A binder for this face of rat acyl-CoA-binding protein has to cover exposed hydrophobic side chains that lie among lysines and carboxylates on helices and their connecting loops. The difficulty is to bury the greasy surface without stripping water from charges and leaving them unpaired. All structures and binding effects described here are computed estimates, which only experiments could confirm.

Target sequence: SQADFDKAAEEVKRLKTQPTDEEMLFIYSHFKQATVGDVNTDRPGLLDLKGKAKWDSWNKLKGTSKENAMKTYVEKVEELKKKYGI

Starting nanobody: EVQLLESGGGEVQPGGSLRLSCAASGFSLSGNTLSWYRQAPGKQREWVSTINYEDKLEYAESVKGRFTISRDNAKNTLYLQMSSLRAEDTAVYYCAKFRFPIDDSDPDNDYYWGQGTLVTVKP

Backbone model:
């Protein structure tokens, strides 16, 4: 639900340990898909390697409904809470 | 804390080879994206190579076929094998790791950087 999603977004900020880049990109991409939907920007240029990684992870979710992205986001945040502590 | 420490630089003749190392601490290389950058005197820092968390390798056109990025997760060390070195490869080489702030509102600082190791290719 939207309430579960909003709660997860607040809780992920309070993880005791920083997740790996892979985990952060998973969280980022599902947040974007849930709040914006399909990628709607151009892929960043050559020198913006972090921006390209973020865009690529979001682009992989093209076609995923906002509702499903929200559900997956919440589930992942719960997993990270167990793995890293809150 | 995240720390990156480069080593292996030195002087080499054109056509020679060097292997750079970047010892990481404060995080595991597994699951993370690592890059090499370089900066020649008076020039902007430029991207050299990246190995992402899925082990996908990318190289700048200027180094393709000559440089190889790799990592040893057991030693928590990133490598750059350089061969067929040219004078234009002379630079301070930096190891870099993406920085993802947990709070999306924080000002972005794109990378953690090492202090660098100097590679000099003699004319």

Numbering is sequential along each chain and follows no antibody scheme. Every change was made in the nanobody, and each variant was built on, and compared with, the best design so far, the incumbent.

Phe98→Leu with Pro107→Asn, both in CDR3, lowered predicted affinity. The phenylalanine had rested against the target's Leu49, Lys50 and Ala53, whereas the smaller leucine only grazed the surface, as did Asn107. The neighbouring binder residues Arg99 and Phe100 lost their backbone hydrogen bonds to target Lys50 and Gln18, suggesting that this version of the loop was less well seated.

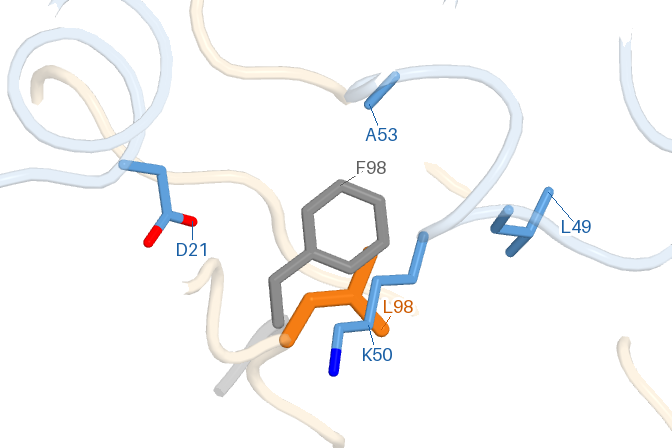
Phe98→Leu, with the old side chain in gray, the new one in orange, and target Asp21, Leu49, Lys50 and Ala53 in blue. Each close-up shows one of several predicted models, with close polar atoms joined by dashes; the text counts only contacts that most of the models share.

Predicted affinity was also lower when Asn32→Arg and Thr33→Ile in CDR1 were combined with Phe98→Leu and Phe100→Leu in CDR3. Arg32 lacked the asparagine's hydrogen bond to the backbone of target Asp21. Phe100 had spanned the target's Asp21, Met24, Leu25, Lys50 and Lys54, but leucine reached only Asp21 and Leu25. Packing thinned at position 98 too, so the loss could not be assigned to one change.

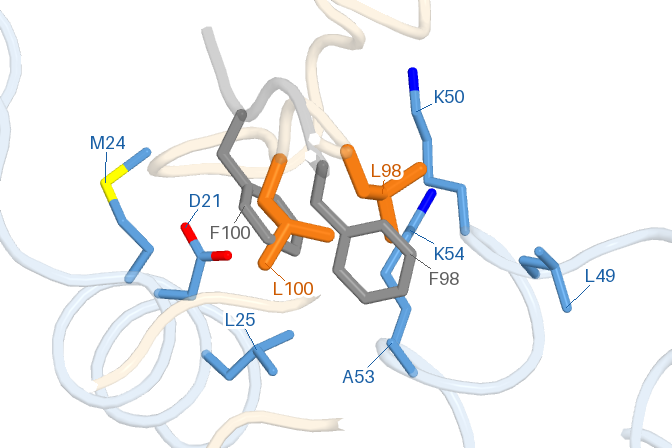
Phe100→Leu and Phe98→Leu among target Asp21, Met24, Leu25, Leu49, Lys50 and Lys54.

The CDR3 pair Ile102→Trp and Asp108→Trp gave lower predicted affinity. Where Ile102 had touched only target Lys13, tryptophan also covered Val12, Leu15, Pro19 and Met24. Trp108, at a previously unengaged position, settled against target Leu25, Lys50 and Lys54, while the binder's Phe100 lost both lysines. The new ring may have competed with Phe100 for the same surface.

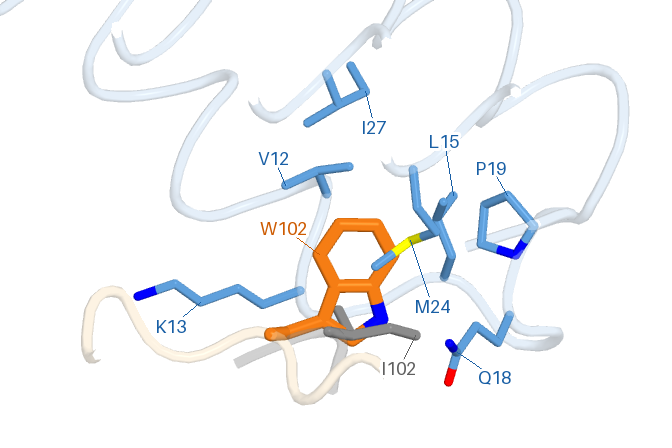
Ile102→Trp beside target Val12, Lys13, Leu15, Pro19 and Met24.

With Phe98→Leu and Ile102→Phe, predicted affinity was probably lower. Phe102 extended beyond target Lys13 to Val12, Pro19, Met24 and Ile27, a largely nonpolar patch suited to a ring. However, Leu98 fell short of target Ala53, and the backbone hydrogen bonds of binder Arg99 and Phe100 again disappeared, perhaps outweighing the added packing.

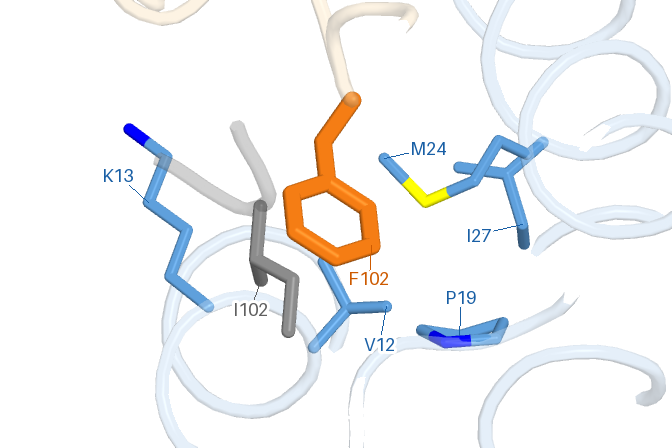
Ile102→Phe near target Val12, Lys13, Pro19, Met24 and Ile27, with the old binder laid onto the new pose.

A variant carrying Gly31→Arg, Ser35→Tyr, Tyr53→Arg and Phe100→Ser had far lower predicted affinity. In the incumbent, the backbone of Gly31 in CDR1 bonded to that of target Asp21 and Glu22, Ser35 skimmed target Leu49, and Tyr53 in CDR2 lay against target Glu22 and Leu25. Serine could hardly replace the broad packing of Phe100, but the complex could not be modelled reliably, so the cause stayed open.

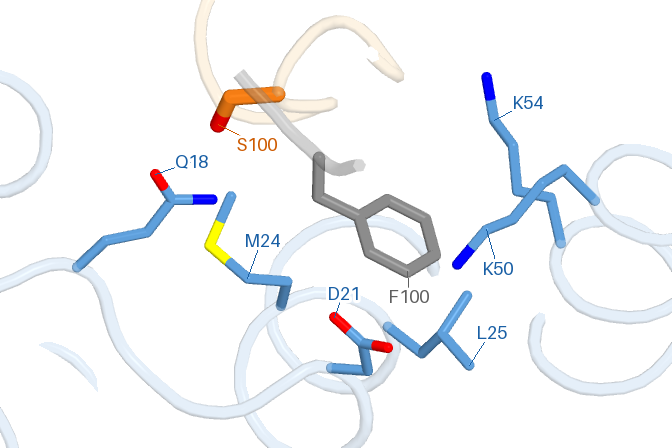
Phe100→Ser, shown with target Gln18, Asp21, Met24, Leu25, Lys50 and Lys54.

Lys97→His and Tyr111→Phe, at either end of CDR3, reduced predicted affinity. Lys97 had formed a salt bridge with target Asp21, which the shorter, mostly neutral histidine scarcely reached. Phe111 sat more firmly on target Lys50 than the tyrosine had, and binder Asp103 paired with target Lys13, but these gains apparently did not compensate.

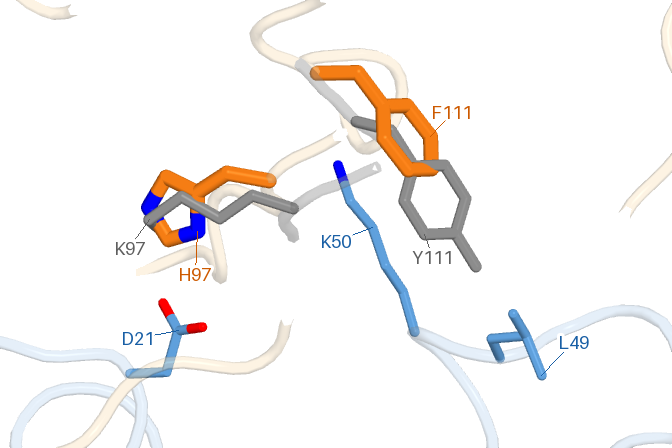
Tyr111→Phe and Lys97→His with target Asp21, Leu49 and Lys50.

Combining Asn32→Tyr with Phe100→Leu made predicted affinity much lower, and the starting design remained the incumbent. The changes removed the amide that bonded to the backbone of target Asp21 and the ring that reached from there across to Lys50 and Lys54. No trustworthy binding geometry emerged to show what the replacements did.

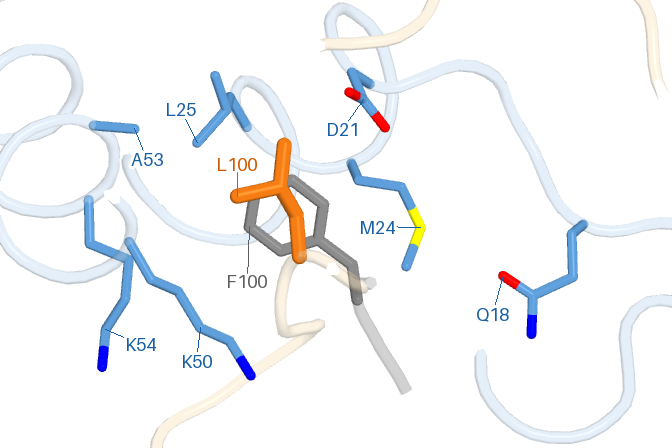
Phe100→Leu, shown with target Gln18, Asp21, Met24, Leu25, Lys50 and Lys54.

Thr33→Ile with Pro107→Asn raised predicted affinity, and this variant became the incumbent. Ile33 kept the backbone hydrogen bond to target Asp21 and added packing against the same residue, plausibly sheltering that bond from water. Asn107 brushed target Lys50, where proline had made no lasting contact, and may also have relaxed the loop. Neither change was tested alone.

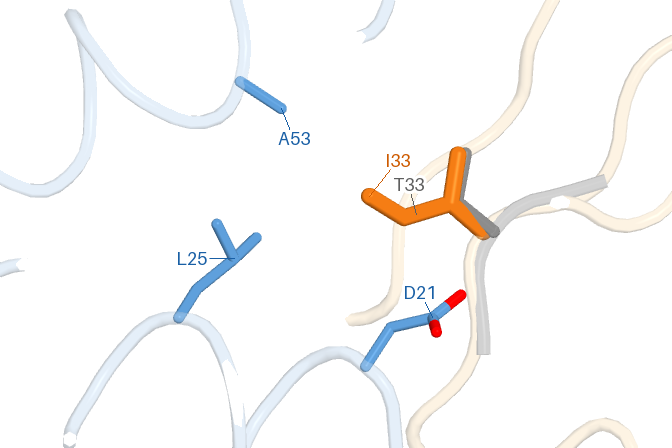
Thr33→Ile beside target Asp21, Leu25 and Ala53.

Ile102→Phe with Asp106→Ser left predicted affinity about the same, and neither was kept. In the new incumbent, Ile102 already reached target Val12, Lys13 and Met24, and phenylalanine covered the same residues. Further along CDR3, position 106 exchanged a salt bridge with target Lys54 for contact with Lys50.

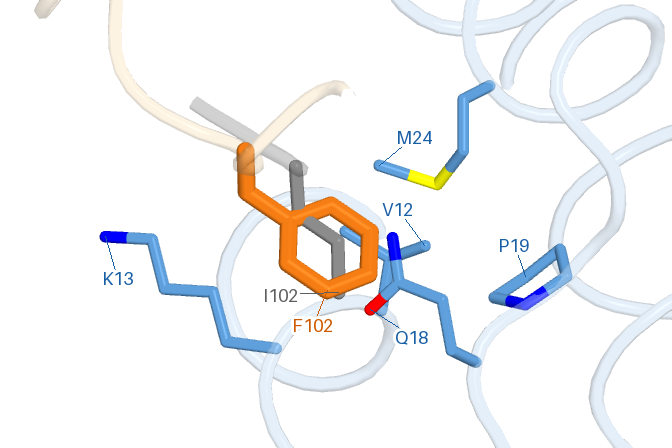
Ile102→Phe against target Val12, Lys13, Gln18, Pro19 and Met24.

On its own, Asp108→Val made no appreciable difference to predicted affinity, so the incumbent stood. The aspartate had no stable partner, and valine merely skirted target Asp48 and Lys50, as might be expected at the rim of an interface.

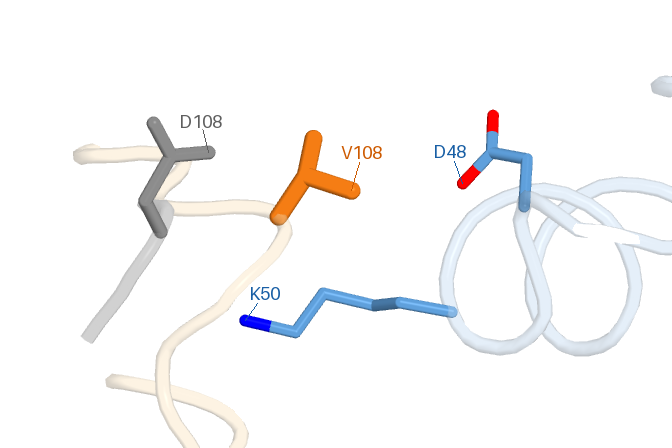
Asp108→Val near target Asp48 and Lys50, with the old binder superimposed on the new pose.

Predicted affinity was likewise essentially unchanged by Phe100→Met, which was not retained. Methionine held on to target Asp21, Leu25 and Lys50 but gave up Ala53, Lys54 and the backbone hydrogen bond to Gln18. A long, flexible hydrophobic side chain thus seemed able to stand in for the aromatic ring.

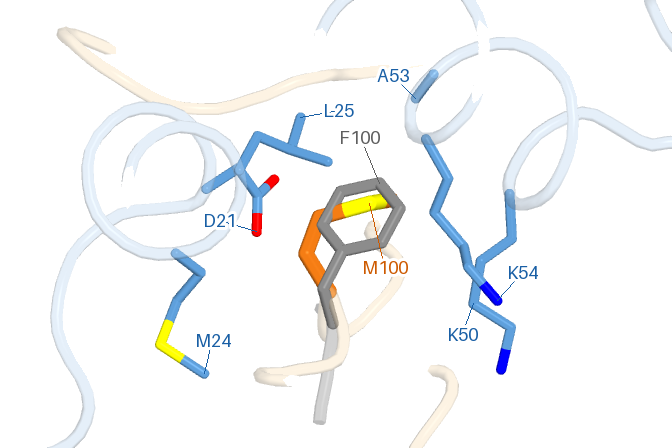
Phe100→Met among target Asp21, Met24, Leu25, Lys50, Ala53 and Lys54.

Together, Ile102→Phe and Asp108→Val gave slightly higher predicted affinity, and both were carried forward. Phe102 covered target Val12, Lys13 and Met24 as isoleucine had, while the backbone of Val108 now bonded to target Lys50. Nearby, binder Pro101 met target Tyr28, and binder Asp103 formed a salt bridge with target Lys13. Since neither change had helped in earlier variants, the small gain may have come from a joint adjustment of the loop.

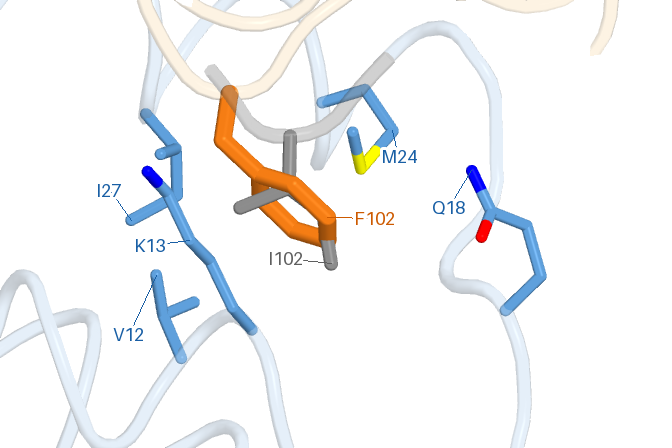
Ile102→Phe with target Val12, Lys13, Gln18, Met24 and Ile27.

Phe98→Leu with Asp106→Ser roughly matched the incumbent in predicted affinity and did not replace it. Here leucine touched the same target residues as phenylalanine, Leu49 and Lys50. Ser106 made hydrogen bonds to target Lys50 and Lys54, whereas Asp106 had become unengaged, but losing the binder's Pro101 packing and Asp103 salt bridge may have offset them.

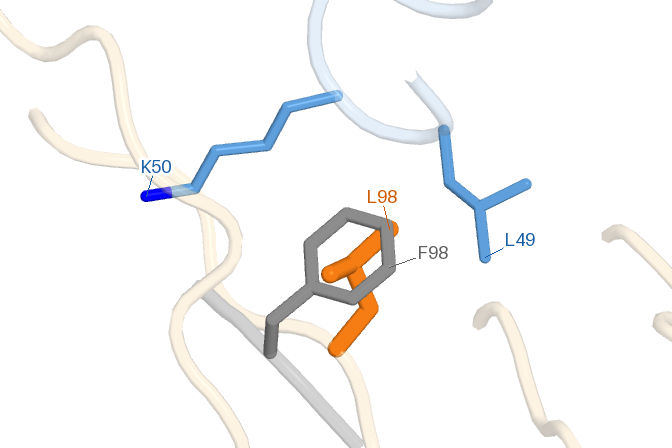
Phe98→Leu beside target Leu49 and Lys50.

Pairing Leu57→Thr in CDR2 with Asp106→Ser also left predicted affinity level, and the variant was set aside. Neither position held a steady contact with the target before or after. The serine's hydrogen bonds in the previous variant therefore seemed to depend on the surrounding sequence.

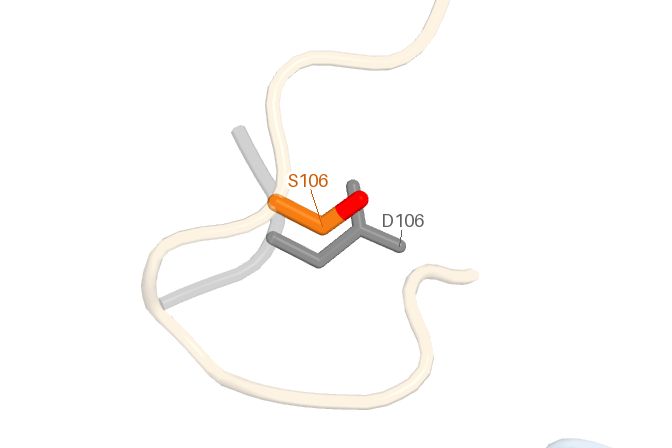
Asp106→Ser, with no target residue close enough to be drawn.

Ser30→Arg, Phe98→Leu, Phe100→Leu and Pro101→Ser together had little effect on predicted affinity and were not adopted. Position 30 in CDR1 only grazed target Thr20 either way, Leu98 lost target Leu49, and Ser101 gave up the proline's contacts with target Tyr28 and Lys54. Leu100, however, covered target Asp21, Met24, Leu25 and Lys50 and bonded through its backbone to Gln18. Leucine at 100 had earlier accompanied losses, so its acceptability apparently depended on context.

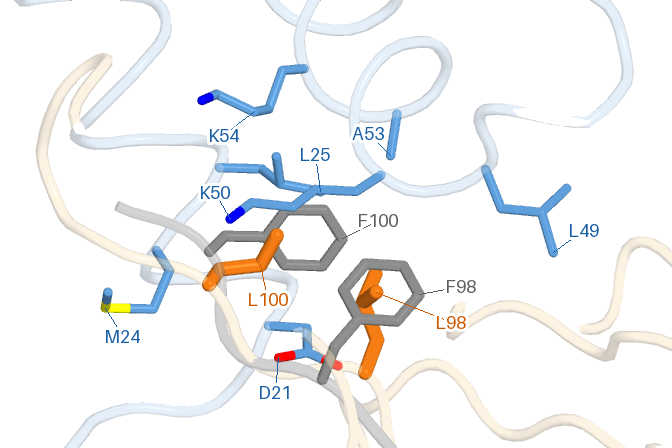
Phe100→Leu and Phe98→Leu with target Asp21, Met24, Leu25, Leu49 and Lys50.

The combination of Leu29→Ile, Phe98→Leu, Pro101→Ser and Ser105→Asp had higher predicted affinity and became the incumbent. Neither Ile29 in CDR1 nor Asp105 in CDR3 engaged the target. Leu98 preserved contact with target Leu49 and Lys50, while Ser101 again shed the proline's packing. The gains appeared next door, where Phe100 added target Met24 and a backbone hydrogen bond to Gln18, and Phe102 reached target Ile27. Removing the proline between the two rings may have let them settle, although the previous variant had also removed it with no net benefit.

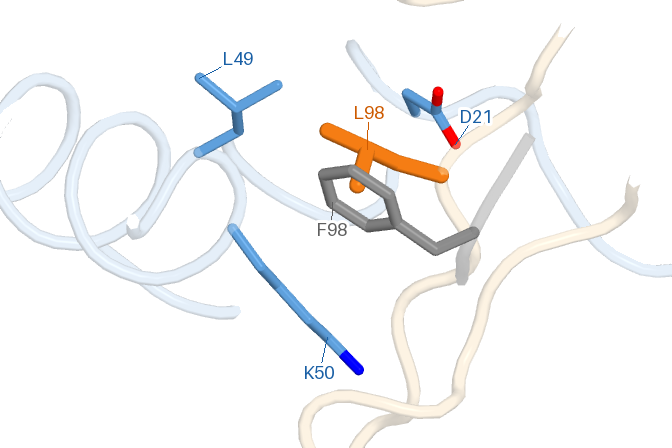
Phe98→Leu near target Asp21, Leu49 and Lys50.

With Asn32→Tyr and Phe102→Ile, predicted affinity held about steady and the incumbent stayed. Tyr32 still lay against target Thr20 and Asp21 but lacked the asparagine's hydrogen bond, and Ile102 no longer reached target Ile27. Binder Lys97 lost its salt bridge to target Asp21, while binder Asp104 gained one to target Lys54. The contacts did not readily explain why these losses cost so little.

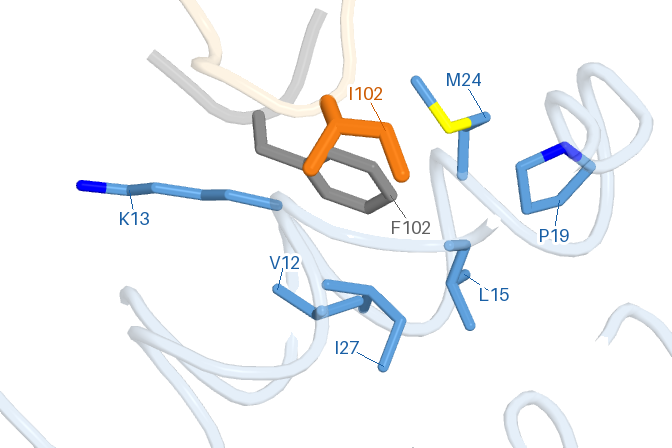
Phe102→Ile against target Val12, Lys13, Pro19, Met24 and Ile27.

Asp106→Ser alone increased predicted affinity and was kept. By this point the aspartate again formed a salt bridge with target Lys54, which serine replaced with a backbone hydrogen bond. Binder Asn109 also gained hydrogen bonds to the backbone of target Leu47, Leu49 and Lys50. Exposed salt bridges are often worth little, and giving this one up may have let the loop fit more closely. Earlier variants containing this serine had been neutral, so the benefit probably required the remodelled CDR3.

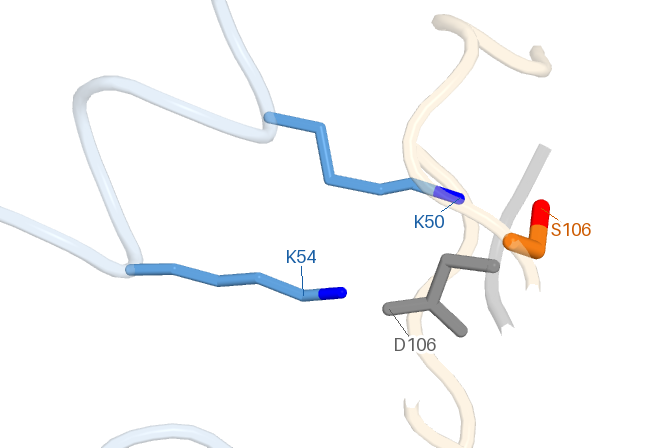
Asp106→Ser beside target Lys50 and Lys54.

Gly31→His with Ile33→Met in CDR1 brought predicted affinity down. Both positions kept their backbone hydrogen bonds, and His31 even added contact with target Thr20 and a hydrogen bond to Glu22. Met33, however, leaned on target Ala53 instead of Asp21, while binder Phe100 lost target Ala53 and Lys54. The longer methionine may have crowded the ring, though a cost of replacing glycine could not be excluded.

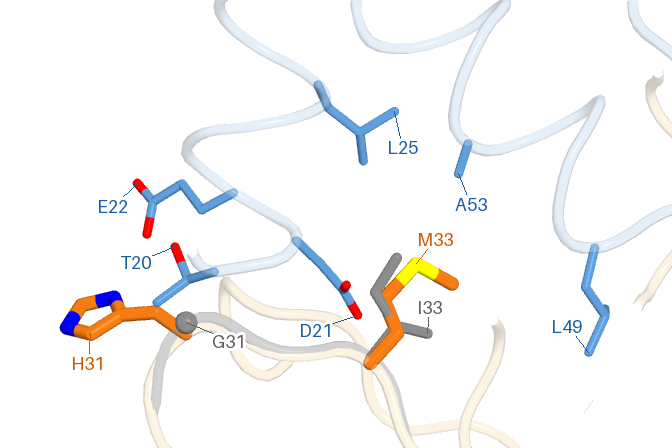
Gly31→His and Ile33→Met with target Thr20, Asp21, Glu22, Leu25 and Ala53.

The best design overall was the incumbent produced by the lone Asp106→Ser change, with far higher predicted affinity than the start. It also carried Leu29→Ile, Thr33→Ile, Phe98→Leu, Pro101→Ser, Ile102→Phe, Ser105→Asp, Pro107→Asn and Asp108→Val, and its interface was modelled with confidence.

Final nanobody: EVQLLESGGGEVQPGGSLRLSCAASGFSISGNILSWYRQAPGKQREWVSTINYEDKLEYAESVKGRFTISRDNAKNTLYLQMSSLRAEDTAVYYCAKLRFSFDDDSNVNDYYWGQGTLVTVKP

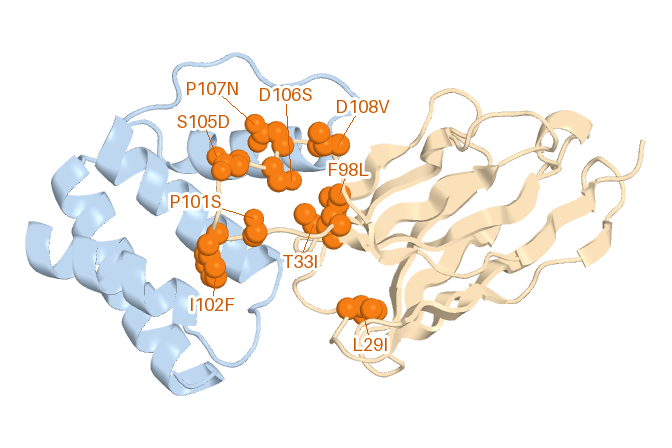
The whole final complex, with the target in pale blue, the binder in pale orange, and side chains that differ from the start as orange spheres.

Taken together, the predictions favored a binder that surrounded target Asp21. The binder's Gly31 and Ile33 supplied backbone hydrogen bonds, Asn32 an amide, and Lys97 a countercharge. Around that polar anchor they favored a large hydrophobic side chain at binder position 100, with phenylalanine spanning target Met24, Leu25, Lys50 and Lys54. Phenylalanine or isoleucine at 102 suited the target's Val12 and Met24 patch, and leucine at 98 sufficed against target Leu49 and Lys50 once the loop around it had changed. In that loop, a small neutral residue at 106 was preferred, with Asn109 bonding to the target backbone.

At the edges of the modelled interface, binder Trp47 covered the target's Leu46, Leu47 and Leu49, and binder Tyr53 lay on target Glu22 and Leu25. Binder Glu54 and Glu58 paired with target Lys60 and Lys52, though none of these edge positions was tested alone. The predictions argued against disturbing CDR1 position 31 or 32 while shrinking Phe100, giving up the lysine at 97, or adding bulk that intruded on the surface under Phe100, even when that bulk made new contacts of its own.